Engineer: A helix asparagine stands out at this site, flanked by alanines and close to an acidic strand. The target is a Corynebacterium thioesterase and the binder is a nanobody.

Target: MARMVATVQERPLSAGEIAIFNAHNHGFGELLGLDFTFVSKDEVRAQLEVKPEHHQPWGAANGGLYCSIAESVGSIASFVAAAAPVVGINNNTDFIRSVSDGILEAVATPVQLGRRTHIWCIEMHQAGKLIARTNLRTMVNP

Starting nanobody: DVQLVESGGGLVQPGGSLRLSCAASESTIGFYAMAWYRQGPGEQRELVAVINSYGEIDYADSVKGRFTISRDNAKNMVYLLMSNLRPEDTAVYYCNRNGVRPWGQGTQVTVSS

A model of the two together, with the target as the first chain:
């Protein structure tokens, strides 16, 4: 983690560095099946294959899945950009289209990077269509 | 769910060669970076090689020039050709989708004089 943070200040992570990052990304991201694909100080991308365990009882992905993807991706983006610990303090997610399978692609980009707080926008797409959009507010050095 | 089964390990003398194979149960691997990791006794799992969905390849410095990763998406296979093997290459080798669960059981490679 510390080496990854130092590297990302200079350049995006290489394919090998991303593979190492994913291998050590234990916890909720791992439980969800989140697969980081691009990591830089001002953009983070991940993908997730929607599976039955992500579904609400009627078969579409639970809206909480989008919140959860965005929280994880946005928190990593905030952590990388700050080079310091962060916590999420607000997650506002719009559910725009429903999905039930296939690959969701998430992209986090900065809205505002302050000393104490960040605001990140996380857009989630499937096959080029916008599925969900999140504004995530984080606190740096809580 | 994708299941990854590693094979091709064994006992080999220093300087020898082995070809590891990774078979996937489904045809989804083409969308993912695929990687080989290894774990020696009492050590943490370390990346050996990765090939992403765009064909970009990255190797650990310790294996550069000796190991070659490749993939055959039509057959859902990933390979690691290991040449000029050294005792320090002794480990359980795991094929994995970009470091993300699930992990397979791995295949043992032992390099011993």
């Amino acid at each position: 983690m510390a080496r990854m943070v130092a590297t990302v200040q200079e350049r995006p992570l290489s394919a090998g560095e991303i593979a190492i990052f994913n291998a050590h990304n234990h916890g909720f991201g791992e439980l969800l099946g989140l697969d980081f694909t691009f990591v830089s100080k001002d953009e983070v991308r991940a993908q997730l294959e929607v599976k039955p365990e992500h579904h609400q009882p009627w078969g579409a992905a639970n809206g909480g899945l989008y919140c959860s993807i965005a929280e994880s991706v946005g928190s990593i983006a905030s952590f990388v950009a700050a080079a310091a610990p962060v916590v999420g303090i607000n997650n506002n997610t719009d559910f725009i289209r429903s999905v039930s399978d296939g690959i969701l692609e998430a992209v986090a980009t900065p809205v505002q990077l302050g000393r104490r707080t960040h605001i990140w926008c996380i857009e989630m797409h499937q096959a080029g269509k916008l599925i969900a959009r999140t504004n995530l507010r984080t606190m740096v050095n809580p | 769910d994708v299941q990854l089964v590693e094979s091709g390990g064994g006992l080999v003398q220093p300087g020898g060669s082995l070809r590891l194979s990774c078979a996937a149960s489904e045809s989804t691997i083409g969308f993912y970076a695929m990687a080989w990791y290894r774990q020696g006794p009492g050590e943490q799992r370390e990346l050996v090689a990765v090939i992403n969905s765009y064909g970009e390849i990255d190797y650990a410095d310790s294996v550069k020039g000796r190991f070659t990763i490749s993939r055959d998406n039509a057959k859902n296979m990933v390979y690691l050709l290991m040449s000029n093997l050294r005792p320090e290459d002794t480990a359980v080798y795991y094929c994995n989708r970009n470091g993300v669960r699930p992990w397979g059981q791995g295949t043992q490679v032992t390099v011993s004089s």

How do they meet?

Analyst: That is the target's Asn22. Numbering runs sequentially along each chain, with no antibody scheme. In the binder's CDR3, Asn98 hydrogen-bonds to it through the backbone, and also bonds to the target's Asp35 and Phe36 backbone. Binder residues Tyr37, Leu47, Val50 and Asp58 line the target stretch from Ser14 to Ala23. Every structure here, and every change in binding, comes from a model's assessment rather than a measurement.

Engineer: What does V50W do in CDR2?

Analyst: It is predicted to weaken binding sharply. The binder's Val50 rests against the target's Ala15, and with tryptophan the model finds no reliable placement. The large ring probably lacks room against the helix.

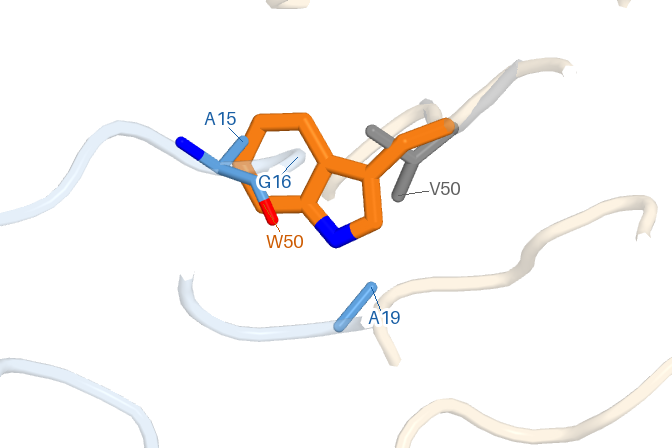
V50W overlaid on the earlier pose near Ala15, Gly16 and Ala19, with the old side chain gray, the new one orange and target residues blue. Each close-up shows one of several predicted models, with close polar atoms joined by dashes; the text counts only contacts that most of the models share.

Engineer: And N52Q, in the same loop?

Analyst: Computed binding goes down steeply. The binder's Asn52 only grazes the target's Ala15, yet with glutamine the complex becomes uncertain. So light a contact does not explain the loss.

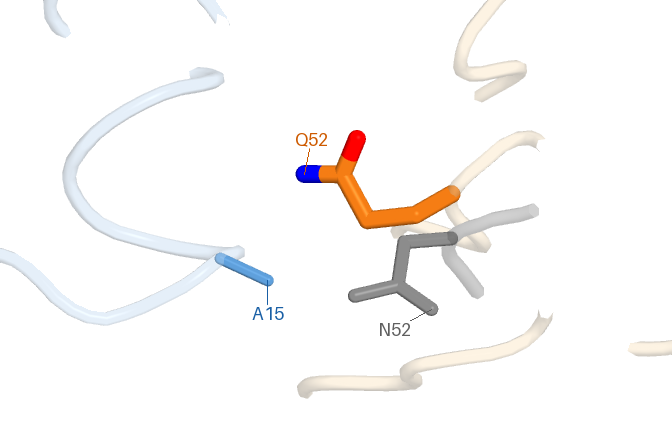
N52Q beside the target's Ala15.

Engineer: What about V50R together with G99D?

Analyst: That candidate comes out far behind in the prediction, with no dependable pose. Charges replace the binder's Val50, against target Ala15, and Gly99, which skims target Ala19, Asn22 and Ala23. Either could be costly beside this uncharged surface, but their effects cannot be separated.

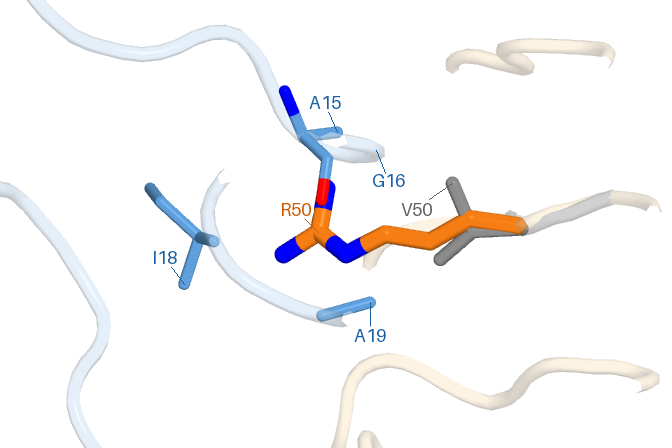
V50R overlaid on the earlier pose near the target's Ala15, Gly16, Ile18 and Ala19.

Engineer: How does N98Y fare in CDR3?

Analyst: It is a much poorer predicted binder, and its docking is unresolved. Asparagine's compact amide can donate and accept hydrogen bonds, which suits the target's Asp35 and Phe36 backbone. Tyrosine's hydroxyl sits beyond a bulky ring, probably too far out to stand in.

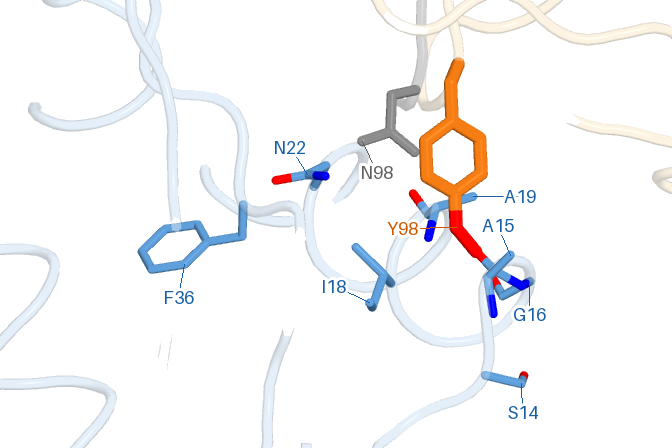
N98Y among target residues including Ile18, Ala19, Asn22 and Phe36.

Engineer: What happens with Y32A in CDR1?

Analyst: Computed binding falls a long way. The binder's Tyr32 hydrogen-bonds to the target's Glu49, which an alanine side chain cannot do, and no trustworthy pose remains. The hydroxyl, the ring or both may matter.

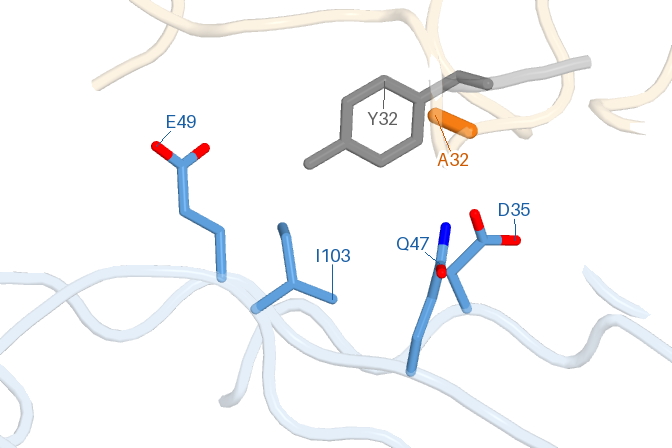
Y32A with the target's Asp35, Gln47, Glu49 and Ile103.

Engineer: And N98L?

Analyst: It is predicted to weaken binding greatly, leaving the placement in doubt. Leucine is near asparagine in size but offers nothing polar to the target's Asp35 or Phe36 backbone. That suggests hydrogen bonding matters here as well as fit.

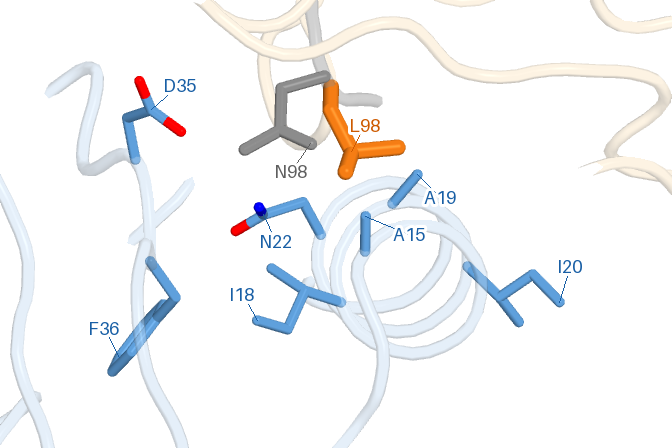
N98L overlaid on the earlier pose near target residues including Asn22, Asp35 and Phe36.

Engineer: Where does E56I in CDR2 land?

Analyst: It comes out behind in the prediction, though less severely. The binder's Glu56 just brushes the target's Ala15. Isoleucine might seem a natural partner for alanine, but the model cannot settle on a complex, and the contacts do not say why.

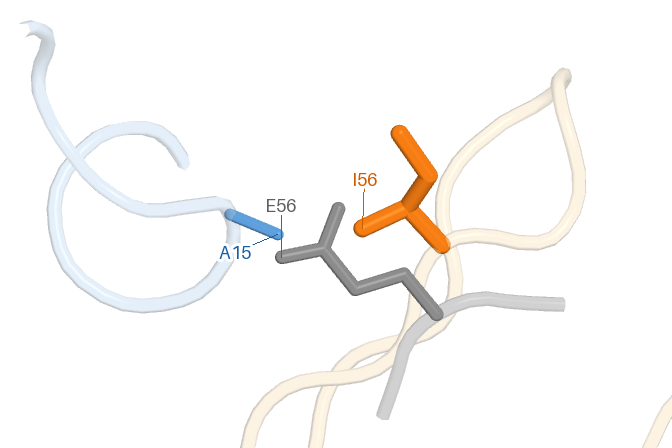
E56I next to the target's Ala15.

Engineer: What does V50I give?

Analyst: A far poorer predicted binder, again without a convincing pose. Isoleucine is only one carbon larger than the valine meeting the target's Ala15. Taken with tryptophan, this suggests a tight space. The starting design remains the reference.

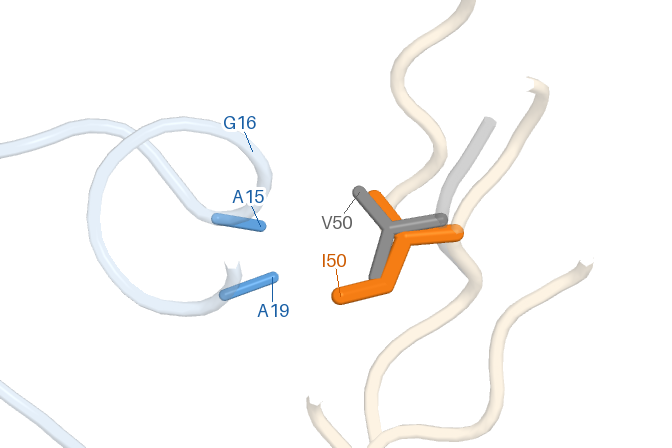
V50I facing the target's Ala15, Gly16 and Ala19.

Engineer: How about G99P in CDR3?

Analyst: It is predicted to strengthen binding greatly and becomes the reference. Where glycine skimmed the helix, proline sits against the target's Gly33, and its ring may also stiffen the loop. The binder's Asn98 now leans on target Asn22 instead of hydrogen-bonding to it. The binder's Tyr37 and Leu47 lose their contacts with target Ala19, so the predicted gain comes with a rearranged interface.

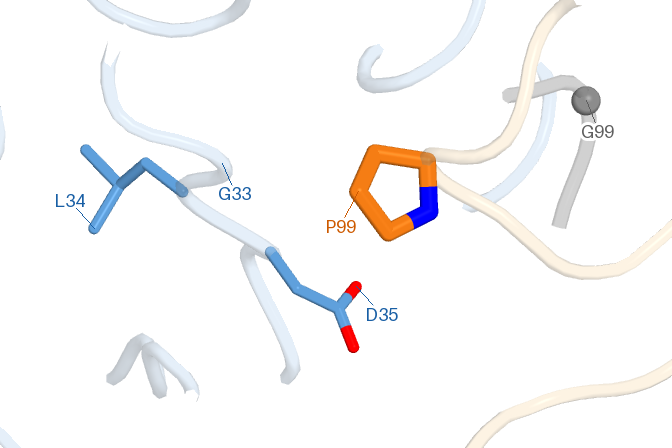
G99P near the target's Gly33, Leu34 and Asp35, with the old binder overlaid on the new pose.

Engineer: What follows from P99G with V100I?

Analyst: Computed binding goes up, making this the reference. In the proline design, the binder's Val100 has no stable contact, whereas Ile100 lies against the target's Asn22 and Asp35. Gly99 skims the helix again. The binder's Tyr37 regains its hydrogen bond to the target's Ala19 backbone and its contact with Ala23, and binder Leu47 returns to Ala19. Asn98 no longer leans on Asn22.

This candidate differs from the start only by V100I, which isolates that substitution's predicted benefit over the start. Valine reaches the same target residues there, so isoleucine probably fills the space better.

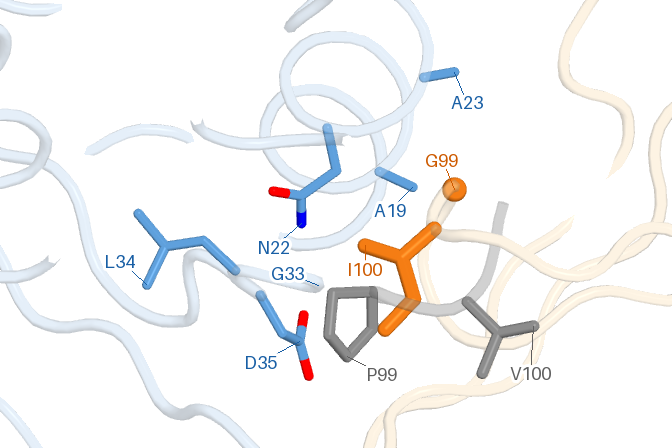
P99G and V100I near target residues including Asn22, Gly33 and Asp35, with the old binder overlaid on the new pose.

Engineer: What is the effect of A33S in CDR1?

Analyst: It falls far behind the reference in the prediction. Neither alanine nor serine holds a contact with the target, though the binder's Tyr37 loses touch with target Ala23. The added hydroxyl may disturb the nanobody's own packing, but the contacts hardly account for so large a drop.

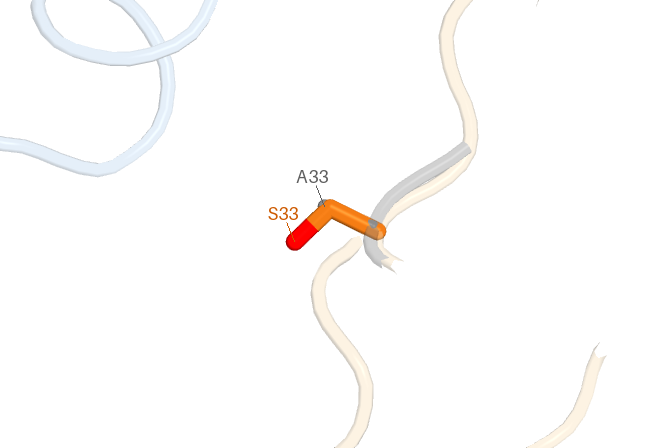
A33S, with no target residue close enough to be drawn.

Engineer: And N98F?

Analyst: Computed binding drops heavily, and the pose is unreliable. Phenylalanine adds bulk and removes the amide that serves the target's Asp35 and Phe36. As with tyrosine and leucine, the likely problem is the loss of a small polar anchor.

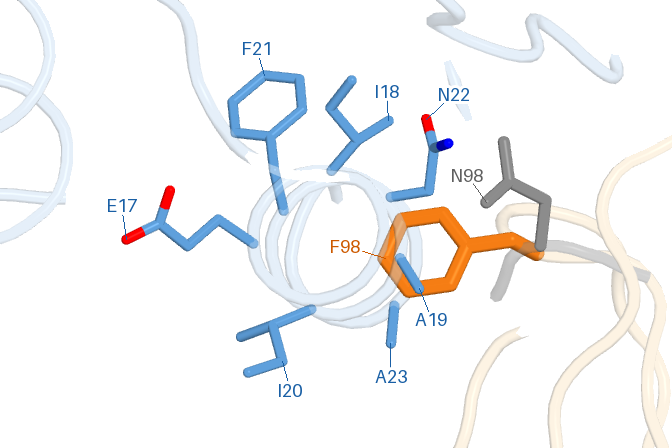
N98F overlaid on the earlier pose beside the target helix from Glu17 to Ala23.

Engineer: How does Y32K compare?

Analyst: It is a much poorer predicted binder. Lysine could in principle pair with the target's Glu49, as tyrosine's hydroxyl does, but no credible complex emerges. Together with alanine, it suggests that a rigid ring holding a donor in place matters more than positive charge.

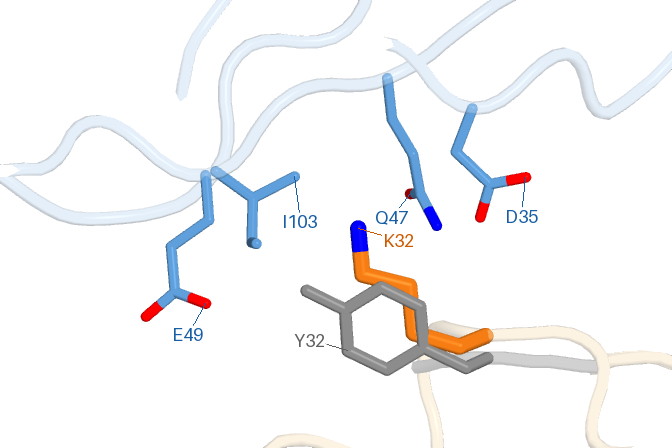
Y32K with the target's Asp35, Gln47, Glu49 and Ile103.

Engineer: What about R97S with I100V, both in CDR3?

Analyst: The pair is predicted to weaken binding substantially. In the reference, the binder's Arg97 forms a salt bridge with the target's Glu49 and Ile100 covers Asn22 and Asp35. Neither replacement keeps a lasting contact. The binder's Tyr37 also lets go of the helix, and Asn98 trades its hydrogen bond to Asn22 for simple contact. A new salt bridge from binder Asp1 to target Lys51 does not compensate. Returning to valine probably costs something, but serine's share is unknown.

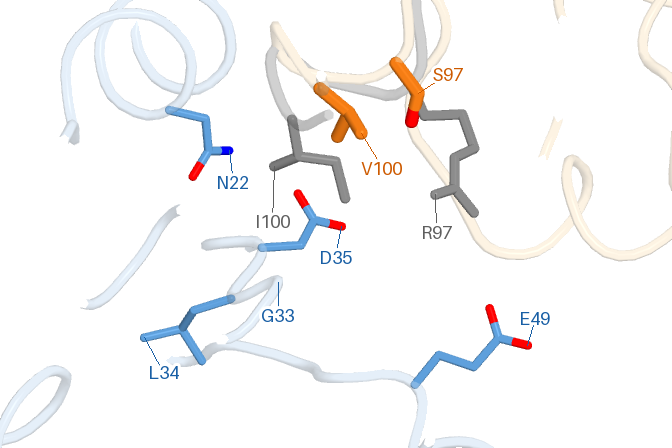
R97S and I100V with the target's Asn22, Gly33, Leu34, Asp35 and Glu49.

Engineer: What does Y54E do in CDR2?

Analyst: It comes out ahead in the prediction and becomes the reference. Neither residue keeps contact with the target. Elsewhere, the binder's Glu26 now lies near the target's Glu49, a pairing of like charges that would normally be unfavorable. The contacts leave this gain unexplained.

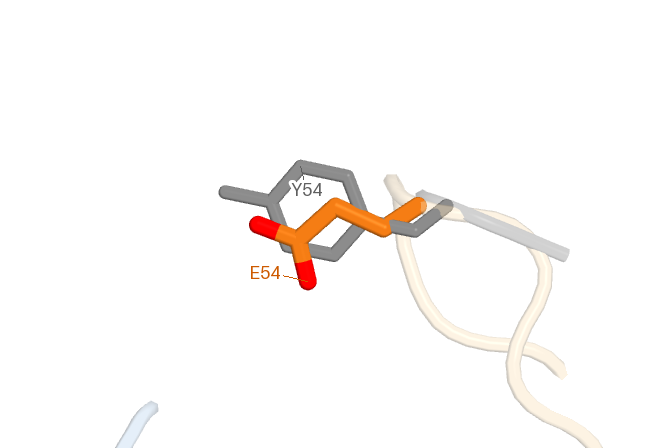
Y54E, with no target residue near enough to be shown.

Engineer: Which design is best overall?

Analyst: The one carrying Y54E and V100I. It is a far better predicted binder than the start, and its interface is modelled with confidence.

Final nanobody: DVQLVESGGGLVQPGGSLRLSCAASESTIGFYAMAWYRQGPGEQRELVAVINSEGEIDYADSVKGRFTISRDNAKNMVYLLMSNLRPEDTAVYYCNRNGIRPWGQGTQVTVSS

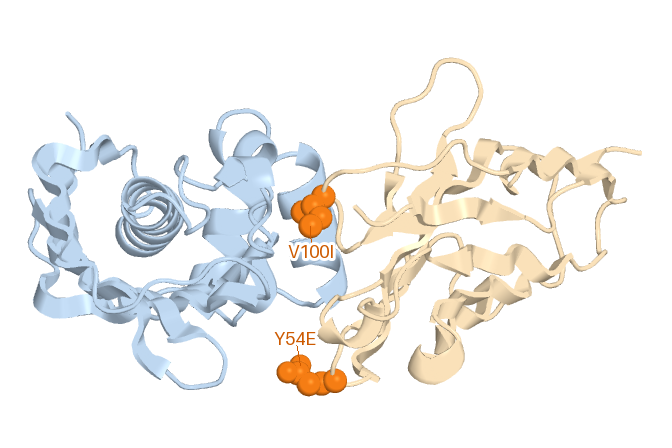
The whole final complex, with the target pale blue, the binder pale orange and the side chains at positions 54 and 100 as orange spheres.

Engineer: So what does this target want from a binder?

Analyst: The predictions favor compact hydrophobic residues against the target helix, with binder Val50 on Ala15 and Ala19 and Leu47 alongside. The binder's Tyr37 and Asp58 add hydrogen bonds to the helix backbone, though neither they nor Leu47 are varied here.

Around the target's Asn22, Asp35 and Phe36, they favor a small amide at binder position 98 and isoleucine at 100, next to Gly99. Proline at 99 also helps in the prediction with Val100, but is untested with isoleucine. The target's Glu49 pairs with binder Tyr32 and Arg97, and its Glu30 with binder Arg101. Glutamate is preferred to tyrosine at binder position 54, for unclear reasons.

The predictions argue against enlarging Val50, putting rings or leucine at 98, and replacing Tyr32 with alanine or lysine. They also favor keeping the binder's Ala33, Asn52 and Glu56, however little these touch the target.